# Side-chain substitutions in a minibinder against Puccinia POP5

The target was the ribonuclease P/MRP protein subunit POP5 from Puccinia, or possibly one domain of it: MVRFKARTYMNRYLLVQLIYGPRESSTGGCPAGGSGKVVNEKSLIDLIRQSIQINFGDLGAGEAGADLNLKYYSPVTSTLILRCKRDQVNRVRASLLFINQINSQTPVIFNVIHLSGTIRKTQSFLIEFDRQSILSFNNDNQNQTQTAEQSKAHFDKILDLEP

The starting design was a 92-residue minibinder: GITAKDLEEVIKELIKKYEEKAKEEGEVEIDINQIEEAILEEFKNRYPDIFKLISDEILYRIGEKLILFFSTGNEKYLKEILKDLEELLKEQ

Here is the predicted structure of the unmutated complex.
């Protein structure tokens, strides 16, 4: 029969847009050229965990880190999805706010653009956000478009995310 | 248009899917996060406007009562889910 194991927590998903400055990166770009350092999933989760440790100490890092997970990162669109426990959302949001640079010298804002209790709602929002961003970018440049196959692969990846 | 009874049938079909899976596999373990995602997936597939409309709060309430239904067998929780679905439709 269907049986439930007790769980005392609920997940929350933060959709985060990375905004680079003072010279704004193009959509999907990151300023990794020439330095040898790469903005990737490992460096991002490490940076976020470090910010939690710095701002909330060992206890905060332990409590927030229990279910902190980077579910998705797109360097092309500069977006990521974090999963955390509901009771840790404010701590994680604050920690993201305090990050002001990446790779030691590149200014950045971790802008939380959506918060949801389910991956399905997060997927739906991200797909619409990316569609509007791609349409806006293509209109501004007129002759630069992603191919239909690249766009489909991008959205298929988002649709395949698991909780 | 769409009625609360229409949405209740989606929930009943989901219950049947879990009961059939449990019969085939002996036991199915599920938590509140998994039940919420399953409810949303069914609505996304059959009633996309409901998928877009439903708030995290109403979704949690329905999921919690569905867990209580599975845990107790008490059909009062299905009646309470119907009330939540009626509330959802009033928010349009």
């Amino acid at each position: 029969m269907v049986r439930f194991k007790a769980r005392t927590y609920m997940n929350r998903y933060l959709l985060v847009q990375l905004i680079y400055g003072p010279r704004e990166s193009s959509t999907g770009g990151c300023p990794a050229g020439g330095s040898g350092k790469v903005v990737n999933e490992k460096s991002l989760i490490d940076l976020i965990r470090q910010s939690i440790q710095i701002n909330f100490g060992d206890l905060g890092a332990g409590e927030a880190g229990a279910d902190l997970n980077l579910k998705y990162y797109s360097p092309v669109t500069s977006t990521l999805i974090l999963r955390c426990k509901r009771d840790q959302v404010n701590r994680v949001r604050a920690s993201l706010l305090f990050i002001n640079q990446i790779n030691s010298q590149t200014p950045v804002i971790f802008n939380v653009i959506h918060l949801s209790g389910t991956i399905r709602k997060t997927q739906s929002f991200l797909i619409e956000f990316d569609r509007q961003s791609i349409l806006s970018f293509n209109n501004d440049n007129q002759n630069q478009t992603q191919t239909a196959e690249q766009s489909k692969a991008h959205f298929d990846k988002i649709l395949d995310l698991e909780p | 248009g769409i009625t609360a009874k229409d949405l209740e049938e989606v929930i009943k079909e989901l219950i049947k899917k879990y009961e059939e899976k449990a019969k085939e596999e002996g036991e199915v373990e599920i938590d509140i996060n998994q039940i919420e995602e399953a409810i949303l997936e069914e609505f996304k597939n059959r009633y996309p406007d409901i998928f877009k409309l439903i708030s995290d709060e109403i979704l949690y309430r329905i999921g919690e009562k569905l867990i209580l239904f599975f845990s107790t067998g008490n059909e009062k929780y299905l009646k309470e889910i119907l009330k939540d679905l009626e509330e959802l439709l009033k928010e349009q």

The modelled site had two main parts. The target's N-terminal segment, M1 to N11, paired with the binder's strand and presented the nonpolar side chains V2, F4 and M10. Target residues G117 to S124, where a loop entered a helix bearing the basic R120 and K121, faced binder helices 2, 3 and 4.

All structures and outcomes below were predicted rather than measured, and real binding may differ. Each trial was made from and compared with the reference, the best design up to that point.

1. F70L altered a phenylalanine in binder helix 4 that rested against target V2 and F4. The variant ranked far worse and could not be placed on the target with confidence. Leucine is hydrophobic but smaller and not flat, so this patch probably needed the broad face of the ring.

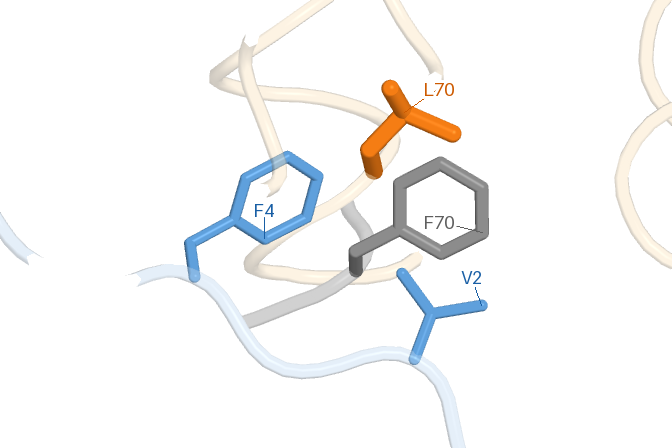
F70L laid onto the reference pose near target V2 and F4, with the old side chain gray, the new one orange and target residues blue. The close-ups each come from a single predicted structure, whose polar contacts are dashed; some don't hold up in repeat predictions, and the text doesn't count them.

2. I32V removed one carbon from a helix 2 residue that grazed target Y9 and M10. The predicted effect was negative. Valine only brushed target R7, while neighboring binder N33 lost its packing on target M10 and N11 and its hydrogen bond to the N11 backbone. In this background, isoleucine may have helped position its neighbor.

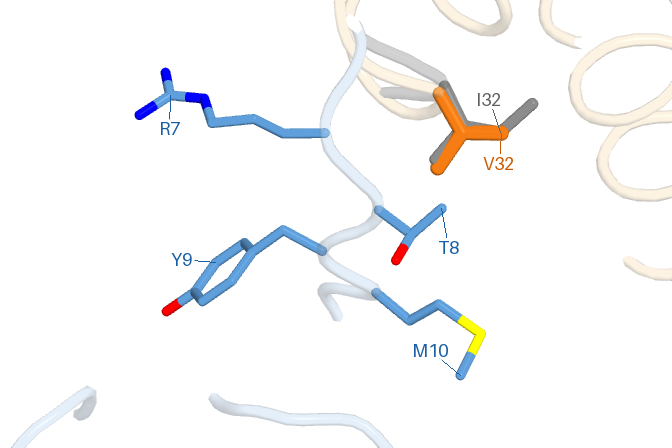
I32V with target R7, T8, Y9 and M10.

3. I54Q changed a binder loop residue whose backbone was hydrogen-bonded to target K121. Predicted affinity was much lower, and no reliable binding arrangement emerged. Glutamine has the same backbone groups, so that bond alone did not explain the result. The branched, nonpolar isoleucine may have held the loop in shape.

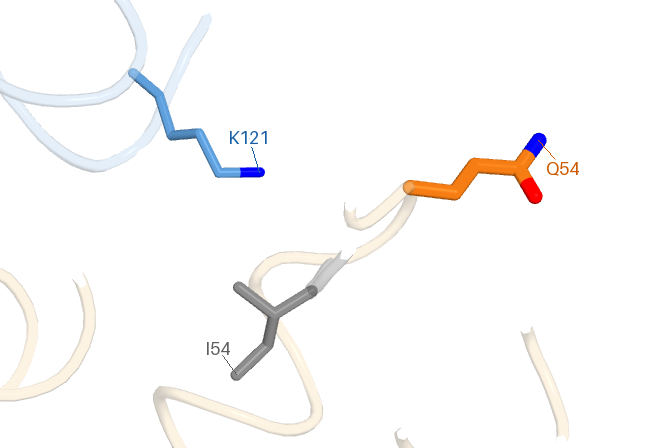
I54Q laid onto the reference pose, with target K121.

4. Y18M replaced a helix 1 tyrosine in marginal contact with target V2. The design ranked worse, although methionine packed against both V2 and F4 of the target. The added contacts did not account for the decline; perhaps the ring had supported the binder's own fold.

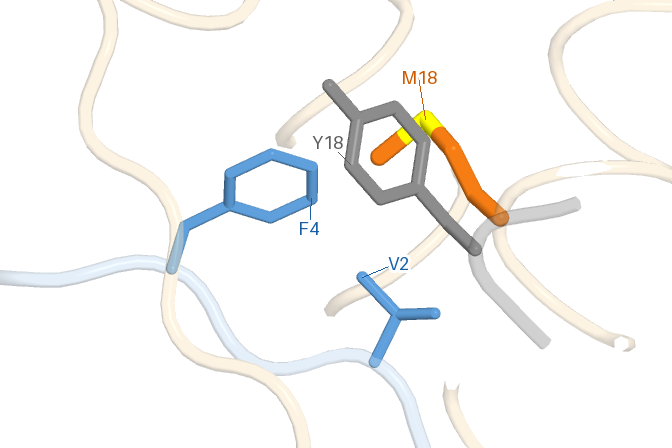
Y18M beside target V2 and F4.

5. K44Q neutralized a helix 2 lysine that just reached target L159. Predicted affinity was higher, and the variant became the reference. Glutamine formed a hydrogen bond with target R120, although binder E37 lost its salt bridge to that arginine and binder N33 no longer packed against target M10. A neutral hydrogen-bond acceptor probably suited the surroundings of R120 better than another positive charge.

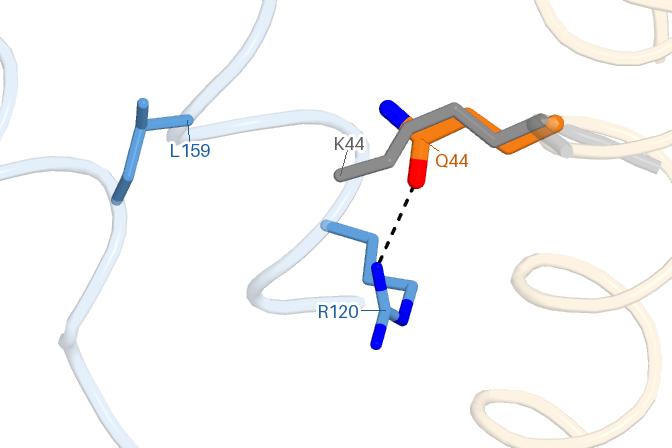
K44Q with target R120 and L159.

6. L40F enlarged a helix 2 leucine seated against target T118, R120 and K121. The predicted effect was strongly negative, with no dependable model of the complex. The rigid ring was probably too bulky for the space that leucine had filled.

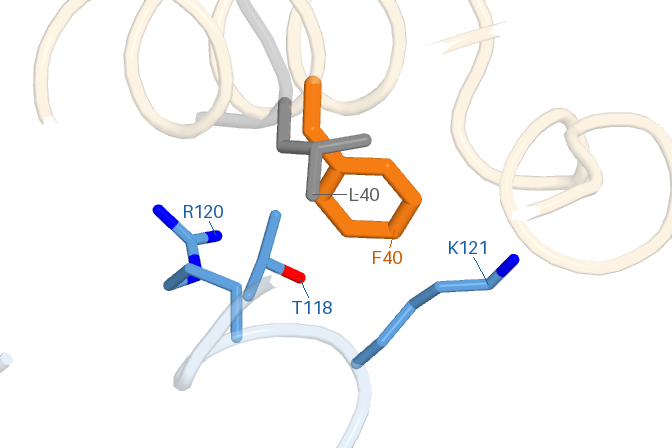
L40F among target T118, R120 and K121.

7. E19L put a nonpolar residue in place of a helix 1 glutamate that lightly touched target V2. The ranking was essentially unchanged, so the reference stood. Leucine packed against target F4, as did binder A22 and V28, and V28 gained a backbone hydrogen bond to target K5. Binder A22, E29 and I67 lost contact with target M1, K5 and F4, respectively, so gains and losses may have cancelled.

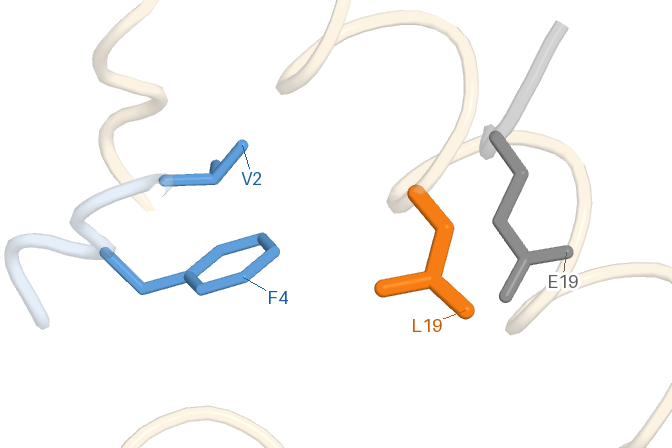
E19L near target V2 and F4.

8. L59M exchanged a helix 4 leucine that skimmed target T118. The predicted effect was neutral, and the substitution was not kept. Methionine made no persistent target contact, suggesting that the position contributed little directly. Contacts along the target's N-terminal segment shifted as in trial 7, again without benefit.

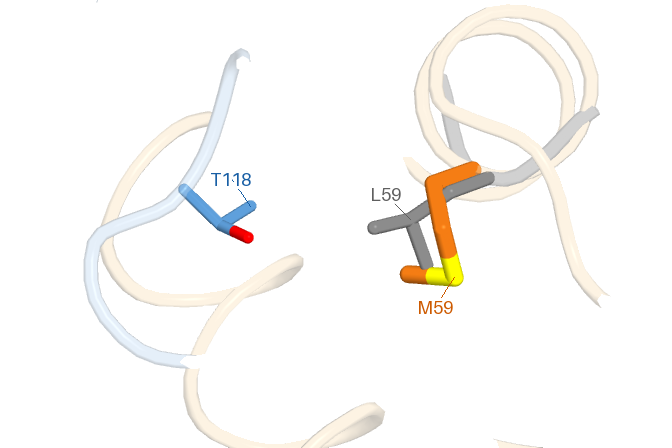
L59M with target T118.

9. E19Y placed an aromatic ring at the helix 1 position where glutamate grazed target V2. Predicted affinity stayed about level, and the reference was retained. Tyrosine lay against V2, while binder A22 lost contact with target M1. With leucine also neutral, extra packing from position 19 appeared to be worth little.

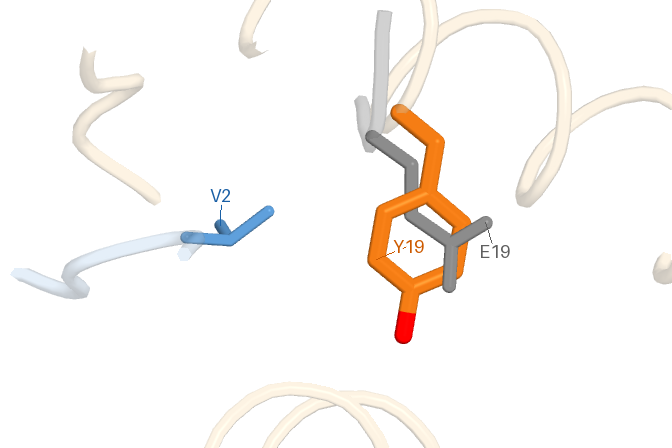
E19Y beside target V2.

10. E36Q converted an acid to an amide at a helix 2 position in faint contact with target G117 and T118. The variant ranked better, making K44Q + E36Q the reference. Glutamine itself only brushed T118, but binder D56 gained a salt bridge with target R12. The benefit may have been indirect, with removal of a negative charge letting the aspartate settle differently.

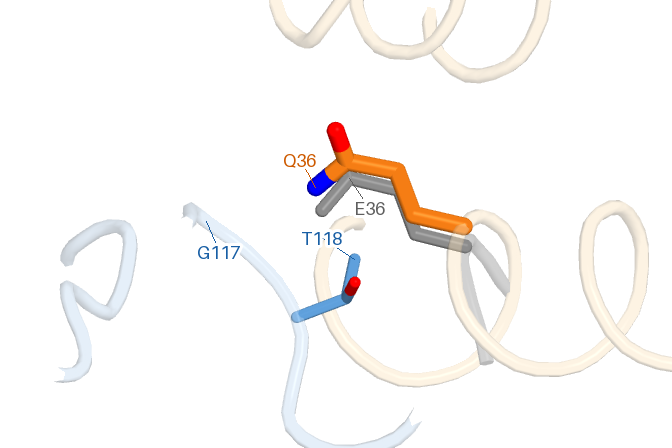
E36Q with target G117 and T118.

11. E37H replaced a helix 2 glutamate that packed against target T118, I119 and P163 and hydrogen-bonded to the backbone of I119 and R120. The design ranked far worse, and its placement on the target was uncertain. Backbone NH groups at the start of a helix favor a carboxylate partner, a role that histidine probably could not fill.

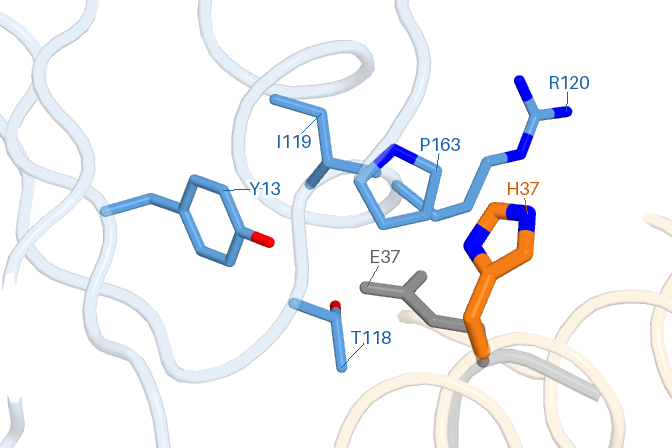
E37H with target Y13, T118, I119, R120 and P163.

12. I32V was repeated on the K44Q + E36Q reference, where the isoleucine made only glancing contact with target M10. This time the ranking scarcely moved, and isoleucine was kept. Valine packed against M10, without the losses at binder N33 seen in trial 2. The cost of shortening this residue apparently depended on its surroundings, but neither background favored it.

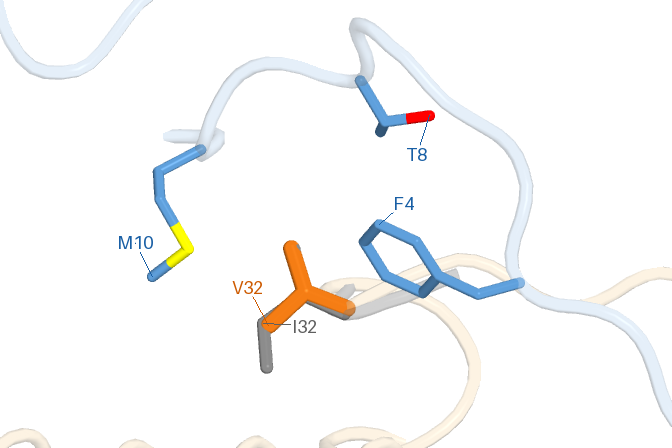
I32V with target F4, T8 and M10.

13. E37W substituted tryptophan for the glutamate that lay against target T118, I119 and P163 and bonded to the I119 and R120 backbone. Predicted affinity was far lower, and no trustworthy pose was found. As with histidine, loss of the carboxylate was a likely cause, perhaps compounded here by crowding.

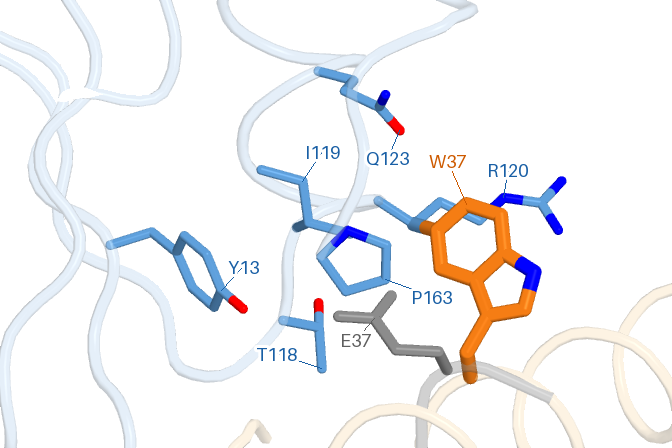
E37W with target Y13, T118, I119, R120, Q123 and P163.

14. F51V shrank a helix 3 residue that covered target R120, K121 and S124 and hydrogen-bonded through its backbone to K121. The predicted effect was large and negative. Valine hardly reached K121 and S124, and binder Q44 lost its hydrogen bond to target R120. A new salt bridge from binder D56 to target K121 did not compensate. Arginine and lysine have long nonpolar stems, which the ring probably covered much better than valine could.

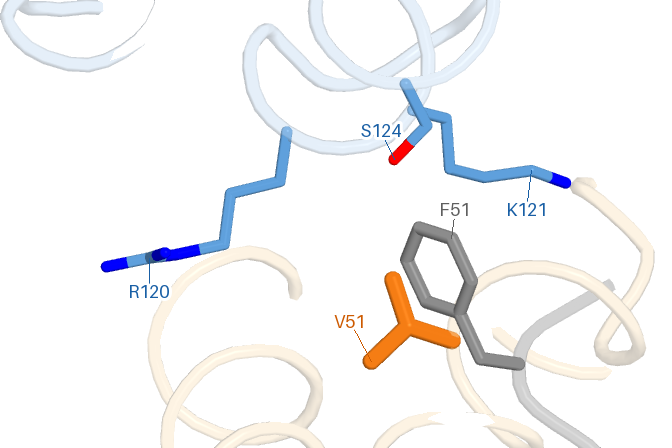
F51V facing target R120, K121 and S124.

15. Y60E introduced an acid in place of a helix 4 tyrosine that leaned on target M10. The predicted effect was positive, and the substitution joined the reference. Glutamate kept the M10 contact and added salt bridges to target R12 and R86. Elsewhere, binder A22 and V28 gained packing on target F4 and V28 bonded to the target K5 backbone, while binder G26, E27 and E29 lost interactions with target M1, R3 and K5, respectively. Similar shifts had brought no gain in trials 7 and 8, so pairing with the arginines was the likelier explanation.

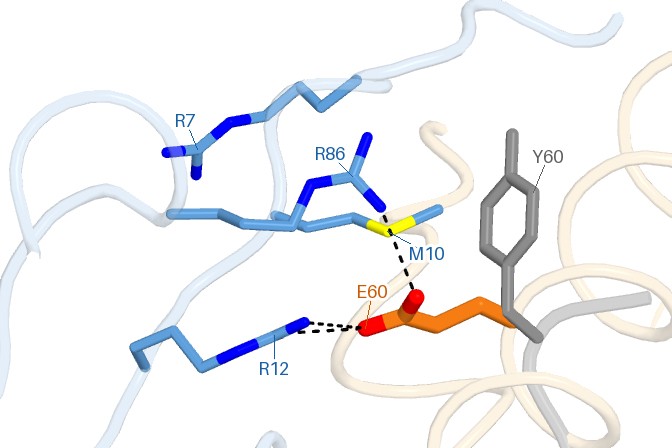
Y60E with target R7, M10, R12 and R86.

16. A22L enlarged a helix 1 alanine that sat against target V2 and F4. The variant ranked about the same and was not carried forward. Leucine contacted target R3 and F4, apparently trading one partner for another without improving the fit.

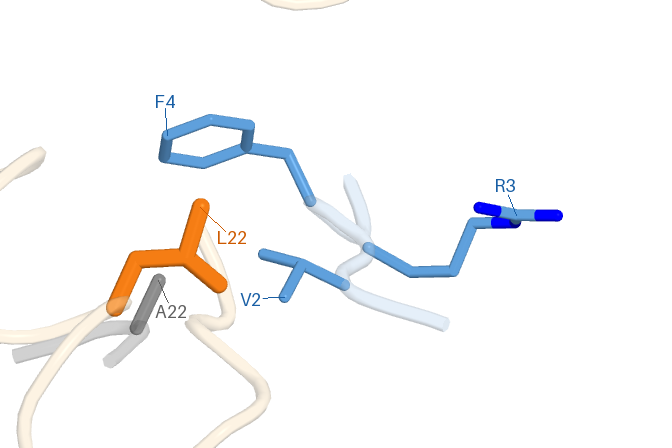
A22L near target V2, R3 and F4.

The best design overall, E36Q + K44Q + Y60E, ranked far better than the start and had a confidently predicted interface: GITAKDLEEVIKELIKKYEEKAKEEGEVEIDINQIQEAILEEFQNRYPDIFKLISDEILERIGEKLILFFSTGNEKYLKEILKDLEELLKEQ

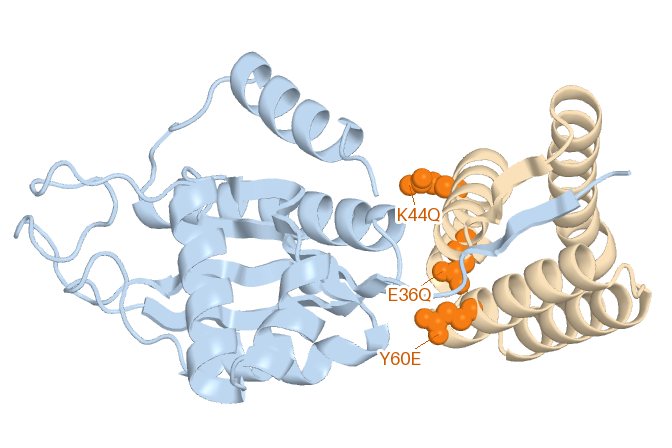
The final complex, with the target pale blue, the binder pale orange and the side chains of E36Q + K44Q + Y60E as orange spheres.

Taken together, the predictions favored a binder that paired its strand, through V28 and I30, with the backbone of target R3 to R7 and laid an aromatic ring, F70, against target F4. At the target helix beginning with I119, they favored a carboxylate at binder position 37, a medium-sized aliphatic residue at 40 and a broad ring at 51, with isoleucine retained in the loop at 54. Charge was best matched locally: an acid at binder position 60 for target R12 and R86, a neutral amide at 44 for target R120, and another amide at 36.

The changes to avoid in the binder, by these predictions, were rings at 37 or 40, smaller aliphatic residues at 51 or 70, a polar residue at 54 and, less severely, methionine at 18. Valine at 32 was at best neutral, and the nonpolar or aromatic replacements tried at 19, 22 and 59 left predicted affinity about where it was.